# Changing a minibinder against ribosomal protein S13

The target is 30S ribosomal protein S13 from an Actinomycetes bacterium.

Target sequence: MAVSSQALQALAQANDVRAVRARLKRRLATSELRAADVLVTPPREAARMEIAAVLGSQRGWGPRRCQRFLARLGISERKSIGSLTDRQRLVLAAQLAPSAQPPGTTEPDRVSR

Starting binder sequence: MKKEEILYSLSLIKKMNKRLEKMLKDFEKDVKAGVPPETLKKELDEYKEGVQIKLDFVDFVVKRIAQ

Backbone model:
């Protein structure tokens, strides 16, 4: 019967979403994937992930670091990455690039705008 | 700057360009749909801000390459 095939397709789709999110977190934790890339172009399966969960998967990013970073940018910790505005995606990408901190400048003023 | 860091920065600039292009496509769609002028102004202002964010990042990368 085609009914069991349809049920198997639905289960496979739900498992795909969980697998994509788990892989994302692992790749962020190992630095194989960078948060800036996820936030600029989030996989559809990850769209409901909270931005704090994405940031907090990175090595060295505990709850306080995540909170301070998002507060500086005026972004809620509970904001889903799929609901970020285009401006927010651009700001996050620039601020999360490892080389975003300019050497030899006296202030990171342009970073806080 | 190391070669791999330069390549990563370039990939990020390319993604910023794609996002900015999407913003213009959304703006064009809204113009054709008859969205009110005040909303259109806000949309294009956000695009301007996005261009500035990209320019600041590119400027940072240029300075890092020269070091």
């Amino acid at each position: 019967m085609a009914v069991s095939s349809q049920a198997l397709q639905a289960l496979a789709q739900a498992n795909d979403v969980r697998a994509v999110r788990a892989r994302l977190k692992r790749r962020l934790a190992t630095s194989e994937l960078r948060a800036a890339d996820v936030l600029v172009t989030p996989p559809r399966e990850a769209a409901r992930m909270e931005i704090a969960a994405v940031l907090g998967s990175q090595r060295g990013w505990g709850p306080r670091r995540c909170q301070r970073f998002l507060a500086r940018l005026g972004i809620s910790e509970r904001k889903s990455i799929g609901s970020l505005t285009d401006r927010q995606r651009l700001v996050l990408a620039a601020q999360l690039a490892p080389s975003a901190q300019p050497p030899g400048t006296t202030e990171p003023d342009r970073v806080s705008r | 700057m190391k070669k791999e860091e330069i390549l990563y920065s370039l990939s990020l600039i390319k993604k910023m360009n794609k996002r900015l292009e999407k913003m213009l496509k959304d703006f064009e769609k809204d113009v054709k749909a008859g969205v009110p002028p005040e909303t259109l102004k806000k949309e294009l202002d956000e695009y301007k801000e996005g261009v500035q964010i990209k320019l600041d990042f590119v400027d940072f990368v240029v300075k890092r390459i020269a070091q």

All structures and effects on binding described here are computed, and none has been tested by experiment.

## F57→D

The first mutant carries F57→D in the binder's second helix, and its predicted affinity is far lower. F57 rests against target A94 and A97, whereas the mutant has no reliable modelled placement on the target. These alanines offer a nonpolar surface with nothing to compensate a charge, so a short carboxylate is probably a poor substitute for the ring. The starting design stays.

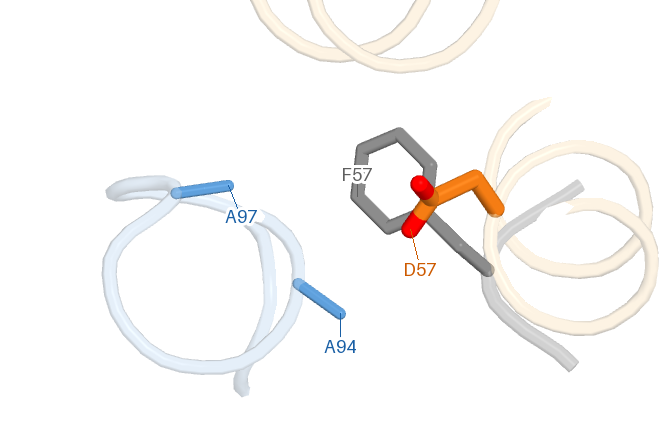
Binder F57→D is overlaid beside target A94 and A97, with the old side chain gray, the new one orange and target residues blue. In every panel, a dashed line is a polar contact in that particular model; only those that persist from model to model count as bonds in the text.

## V35→A

V35→A, in a binder loop, is predicted to be tolerated, with essentially no change in rank. Neither valine nor alanine makes lasting contact with the target, which plausibly explains why trimming this side chain matters so little. The change is not kept.

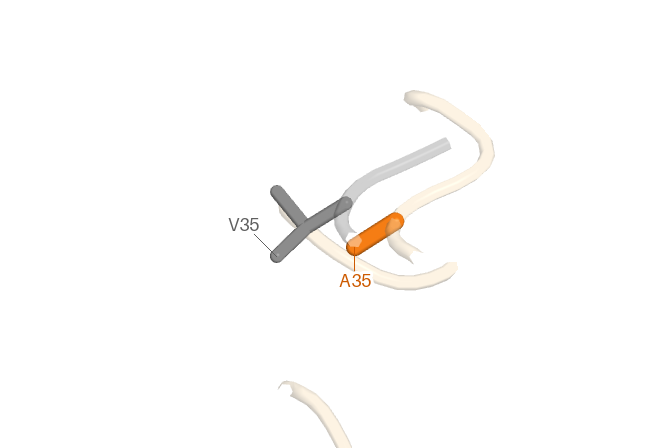
Binder V35→A is shown with no target residue near enough to draw.

## Y8→F, R19→Y and G50→H

This mutant combines Y8→F and R19→Y in the first helix with G50→H in the second. It ranks far worse, and no convincing complex emerges. In the starting design, Y8 lies against target R34 and P98, and G50 just grazes target L90. R19 reaches target L90 and R89, forms a salt bridge with D86 and hydrogen-bonds to the V40 backbone. Lost polar contacts or crowding at the former glycine could be responsible, but the changes cannot be separated. All are dropped.

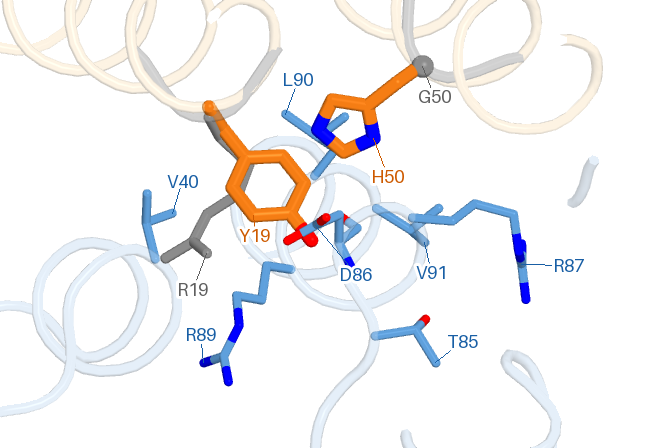
Binder R19→Y and G50→H are overlaid near target V40, D86, R87, R89, L90 and V91.

## R19→E

Reversing the charge with R19→E is predicted to be severely damaging. The mutant cannot be placed on the target with confidence. A glutamate here would face target D86, the arginine's salt-bridge partner, and sit beside nonpolar L90. Repulsion from D86 probably outweighs any attraction to nearby target R89. The binder keeps R19.

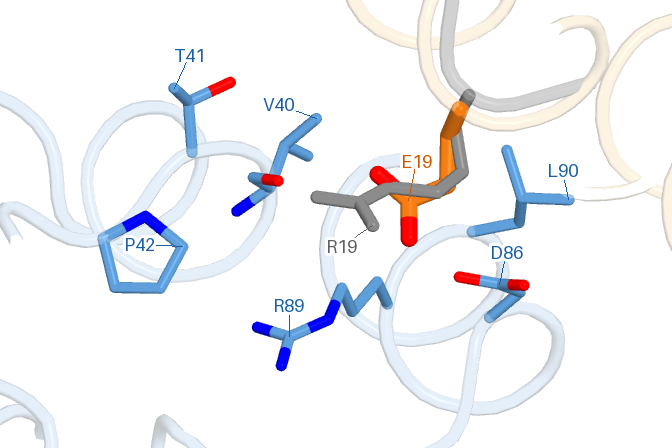
Binder R19→E is overlaid among target V40, D86, R89 and L90.

## D56→S

With D56→S in the second helix, predicted affinity is about the same. Neither side chain engages the target consistently. Elsewhere, binder Y8 gains a hydrogen bond to target D37, but this brings no clear advantage, and the starting design remains the best so far.

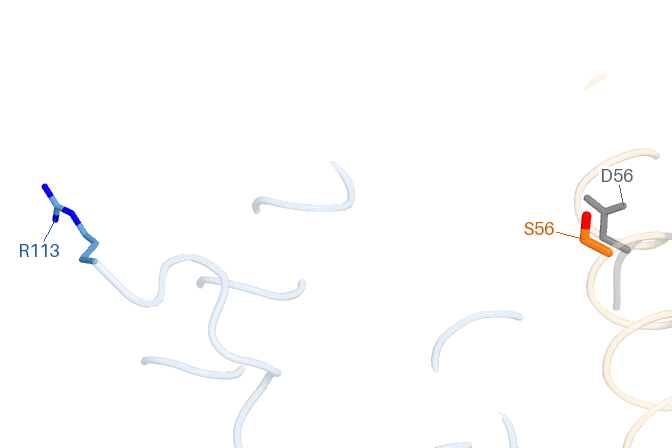
Binder D56→S is shown near target R113.

## E49→D

Shortening an acidic side chain in the second helix, E49→D, leaves the rank effectively unchanged. Both glutamate and aspartate form a salt bridge with target R87. The long, flexible arginine can presumably reach either carboxylate. E49 is retained.

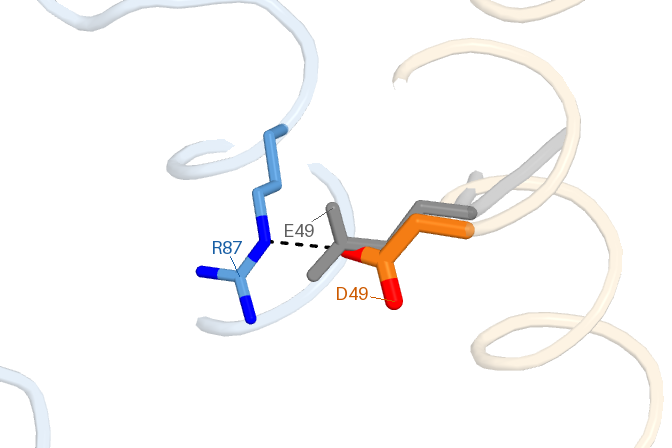
Binder E49→D is shown with target R87.

## E5→G, L12→R and Q67→M

E5→G and L12→R in the first helix come together with Q67→M at the binder's C-terminus. The modelled interface deteriorates sharply, leaving no dependable binding arrangement. Beforehand, E5 touches target S99, L12 sits against target A36 and A97, and Q67 has no regular partner. Arginine would put a charge on a nonpolar patch, and glycine can weaken a helix. Either could contribute, though this mutant isolates neither. None of the changes is kept.

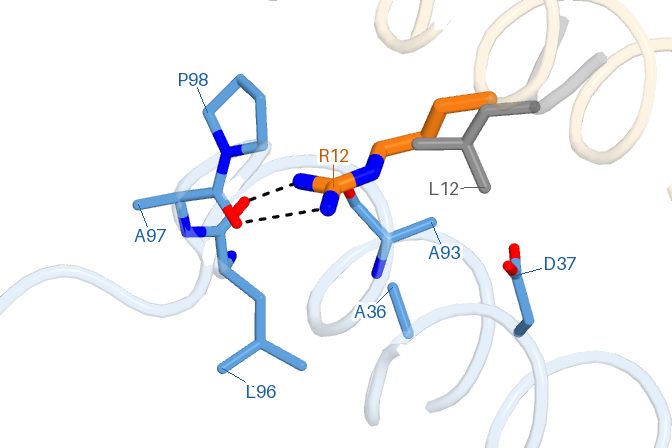
Binder L12→R is shown near target A36, D37, A93, L96 and A97.

## L12→Y

For L12→Y alone, predicted affinity is lower. Tyrosine keeps the leucine's contacts with target A36 and A97 and also reaches A93, while binder Y8 gains a hydrogen bond to target R34. These added contacts do not explain the decline. One possibility is that a rigid ring with a polar tip fits this alanine-lined patch less comfortably than leucine. L12 stays.

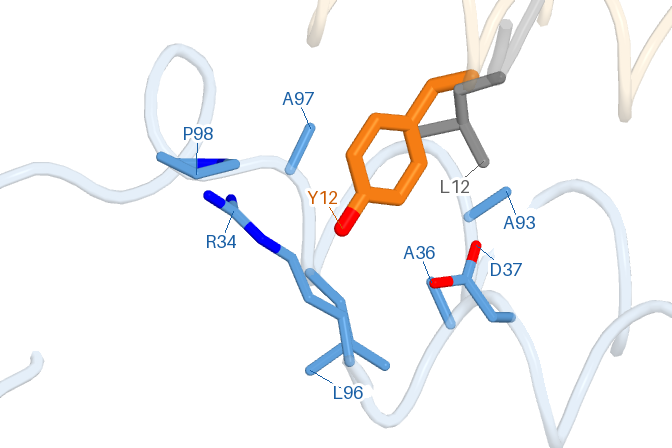
Binder L12→Y is shown among target R34, A36, A93, A97 and P98.

## F60→H

The modelled interface improves with F60→H in the second helix. Phenylalanine lies along target S99, A100, Q101 and P102. Histidine touches only S99 and A100, but adds a hydrogen bond to the S99 backbone, and binder Y8 gains one to target D37. A smaller, more polar side chain may suit this stretch, where backbone groups are accessible. This mutant becomes the best design so far.

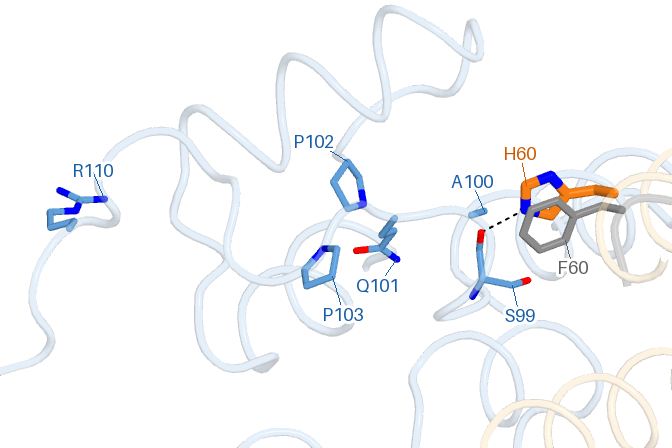
Binder F60→H is shown alongside target S99, A100, Q101 and P102.

## R19→V

R19→V, made in the H60 design, is predicted to be advantageous. Valine keeps contact with target D86 and L90 but gives up the D86 salt bridge and the hydrogen bond to the V40 backbone. The bond between binder Y8 and target D37 also disappears. However, the binder no longer holds a positive charge next to target R89. Relief of that repulsion, with compact packing against L90, may outweigh the lost bonds. V19 is carried forward.

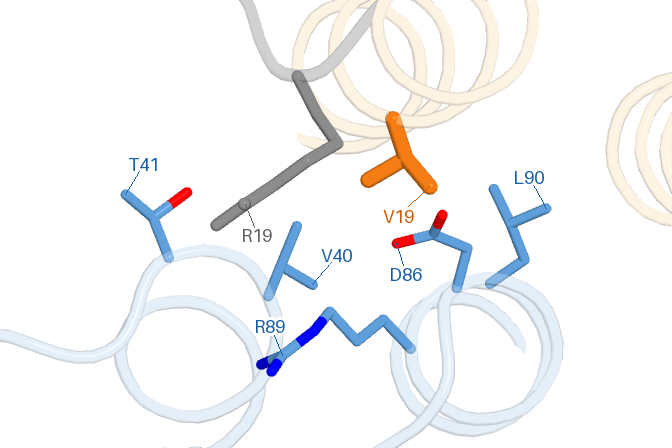
Binder R19→V is shown near target V40, D86, R89 and L90.

## E49→D with V19 and H60

In the design carrying V19 and H60, E49→D makes no appreciable difference to predicted affinity. Aspartate loses the glutamate's packing against target R87 but preserves the salt bridge. As before, the charge pairing appears insensitive to side-chain length. The best design so far keeps E49.

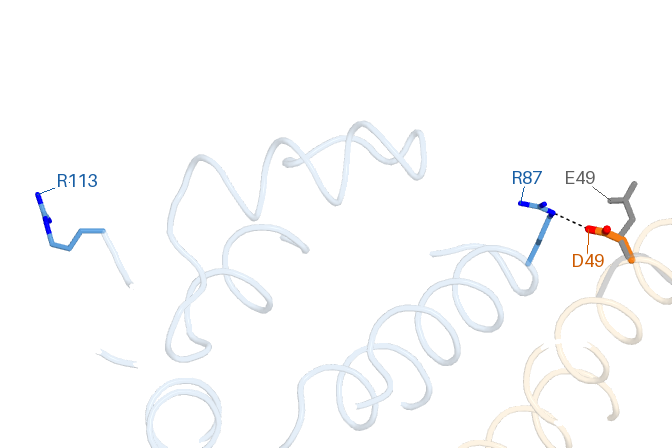
Binder E49→D is shown near target R87 and R113.

## V19→E

Predicted affinity decreases steeply with V19→E. Valine's contacts with target D86 and L90 give way to a complex that cannot be modelled reliably. Glutamate has now fared badly in place of both arginine and valine. Since neutral valine does well, the likely trouble is the acid beside D86, more than the absence of a salt bridge. V19 stays.

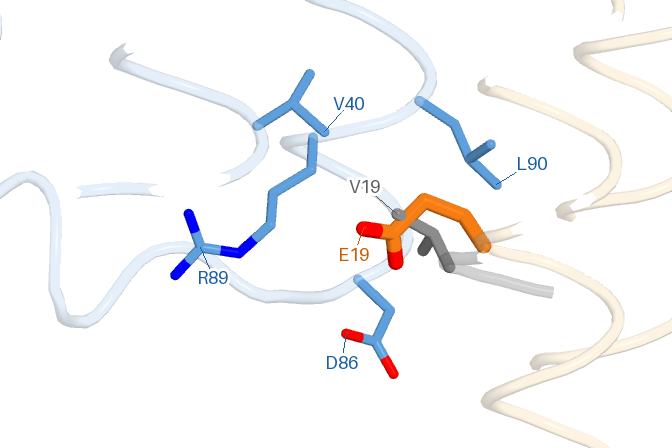
Binder V19→E is overlaid near target V40, D86, R89 and L90.

## M16→W

The mutant with M16→W in the first helix ranks worse. Methionine nestles against target L90, A93 and A94. With tryptophan the binder sits differently on the target, and the new ring meets R87, L90 and V91. The shift suggests that the bulky indole does not fit where the slender, flexible methionine does. The change is discarded.

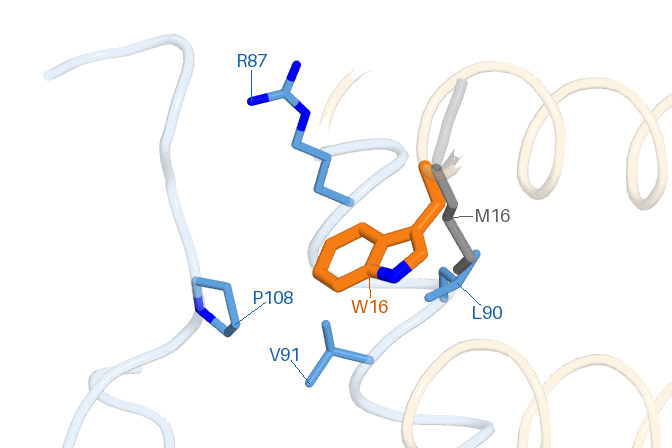
Binder M16→W is shown in superposition near target R87, L90 and V91.

## K15→Y, I53→F and R64→I

Together, K15→Y in the first helix and I53→F and R64→I in the second are predicted to be highly damaging. No trustworthy placement is found. In the best design so far, K15 contacts target D37 and V40, I53 contacts target L90 and V91, and R64 touches target S99. Removing the positive charge near D37 or crowding L90 and V91 with a ring could hurt, but the individual effects are unknown. All are set aside.

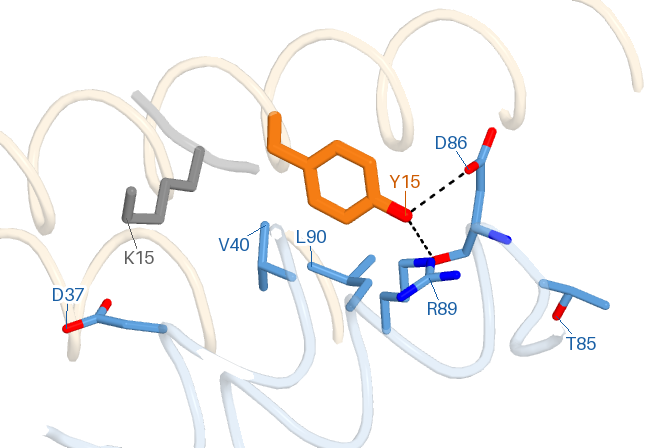
Binder K15→Y is shown near target D37, V40, D86 and R89.

## M1→R

At the binder's N-terminus, M1→R is predicted to be tolerated, ranking level with the best design so far. Methionine touches target S99, while arginine finds no consistent partner. That contact from a chain end therefore seems to contribute little. M1 is left in place.

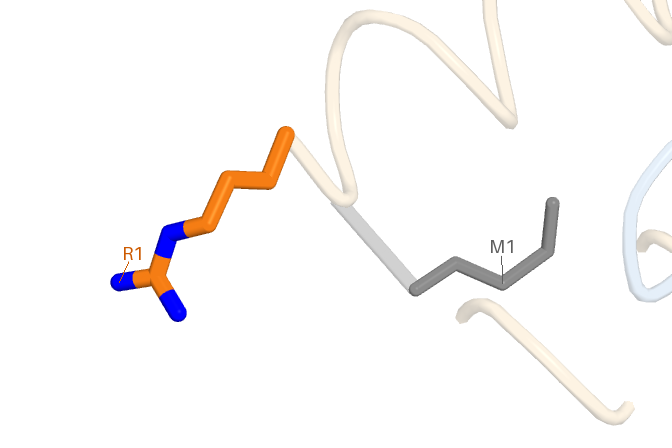
Binder M1→R is shown in superposition, with no target residue within drawing range.

## F57→Y

Predicted affinity increases with F57→Y. Tyrosine preserves the ring's contacts with target A94 and A97, and no hydrogen bond is seen for its hydroxyl. The gains lie elsewhere: binder Y8 bonds to target D37 again, L12 reaches target A93, and L20 meets target L90. The change may let the first helix settle more closely. Unlike aspartate, tyrosine adds polarity while still covering the alanines. Y57 joins V19 and H60 in the best design so far.

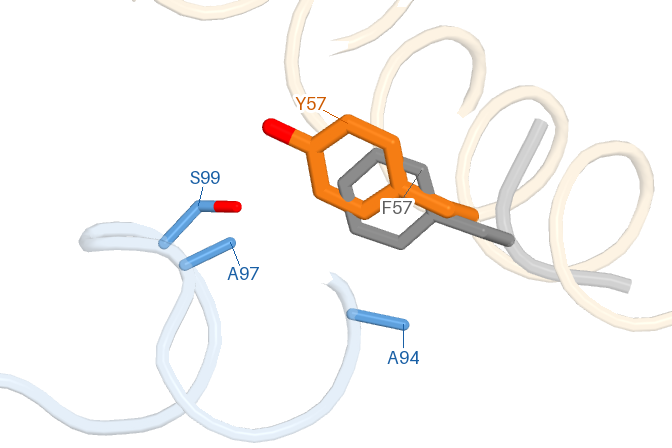
Binder F57→Y is shown beside target A94, A97 and S99.

## K14→R, I53→V and R64→K

A mutant with K14→R in the first helix and I53→V and R64→K in the second ranks about the same. Binder position 14 has no stable target contact with either side chain. V53 still meets target L90 and V91, while K64 loses the arginine's contact with target S99. These conservative changes are tolerated as a set, although small opposing effects could be hidden. They are not adopted.

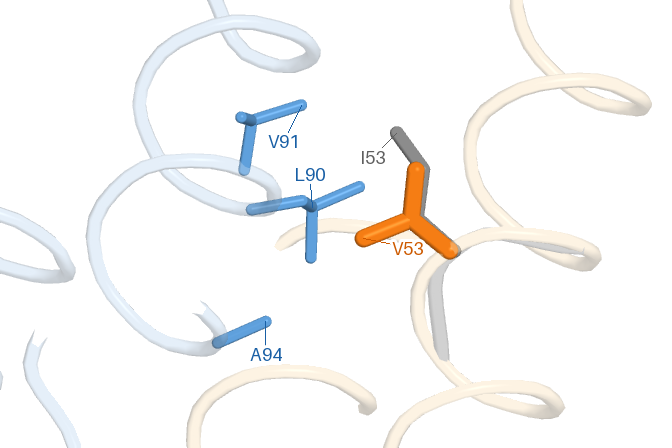
Binder I53→V is shown in superposition against target L90, V91 and A94.

## M16→W with Y57

When M16→W is made in the design carrying Y57, predicted affinity is much lower. Methionine again occupies the surface formed by target L90, A93 and A94, and this time the tryptophan mutant has no credible binding position. The setback in both backgrounds supports the inference that space here is limited. M16 is retained.

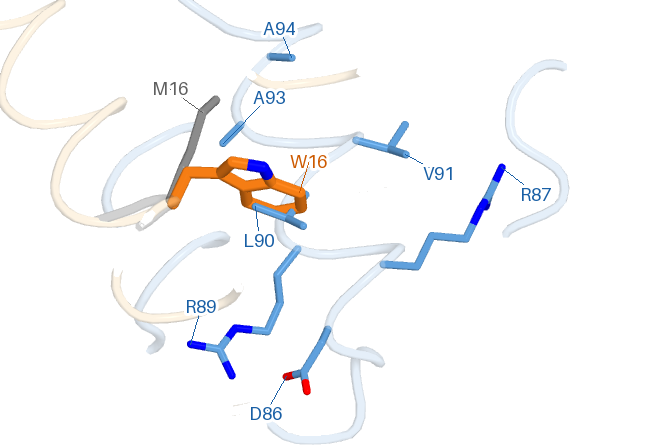
Binder M16→W is overlaid near target L90, V91, A93 and A94.

## L10→I, L20→V and H60→S

The modelled interface improves when L10→I and L20→V in the first helix are combined with H60→S in the second. Binder position 10 makes no persistent target contact before or after, and V20 keeps the leucine's contact with target L90. S60 loses both the histidine's packing on target S99 and its hydrogen bond to that residue's backbone, so that bond is evidently dispensable in this combination. The contacts do not explain the gain, and no single change can be credited. All three are kept.

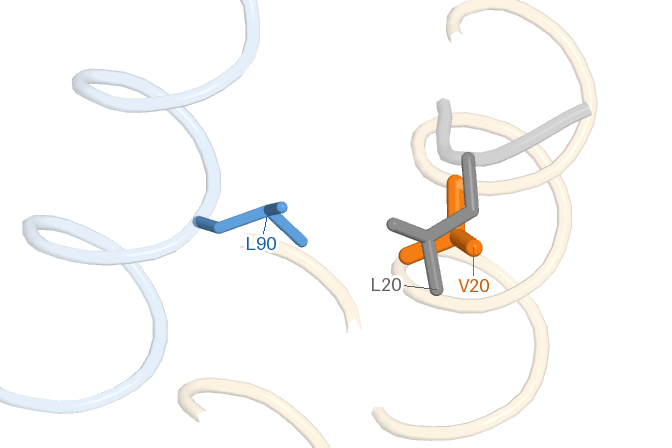
Binder L20→V is shown next to target L90.

## The resulting design

The best design overall carries L10→I, R19→V, L20→V, F57→Y and F60→S. It ranks far better than the starting design, and its interface is modelled with confidence.

Final binder sequence: MKKEEILYSISLIKKMNKVVEKMLKDFEKDVKAGVPPETLKKELDEYKEGVQIKLDYVDSVVKRIAQ

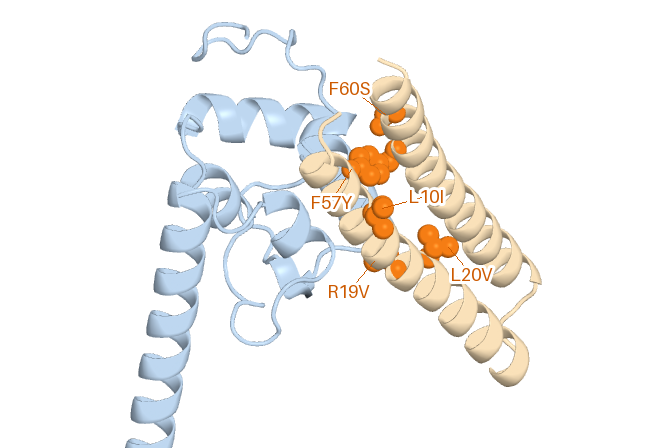
The final complex shows the target in pale blue and the binder in pale orange, with side chains that differ from the start as orange spheres.

## What the predictions favor for this target

The predictions favor a nonpolar core laid across target A36, L90, V91, A93, A94 and A97. Binder L12 covers A36 and A93, M16 covers L90, A93 and A94, and V20 and I53 lie against L90, with I53 also meeting V91. Moderate, nonaromatic side chains suit these positions: tyrosine at 12 and tryptophan at 16 lower predicted affinity, while valines at 20 and 53 are accommodated within combined changes. Position 57 does well with a ring over A94 and A97, with tyrosine preferred to phenylalanine and aspartate strongly disfavored.

At binder position 19, between target D86 and L90, compact, neutral valine ranks above arginine, and glutamate is the change to avoid. At position 60, the predictions favor histidine over phenylalanine, and the best design has serine with no lasting target contact.

Polar contacts border the core. In the final model, binder K15 pairs with target D37, K22 with target D86, and E49 with target R87, where aspartate serves about as well. Binder Y8 hydrogen-bonds to target D37, and S9 to target S99. Apart from position 49, these positions are not tested individually, so their contributions remain uncertain. Overall, the predictions favor a well-fitted core with no acid at 19 or 57, and an extra contact or hydrogen bond does not by itself mean higher predicted affinity.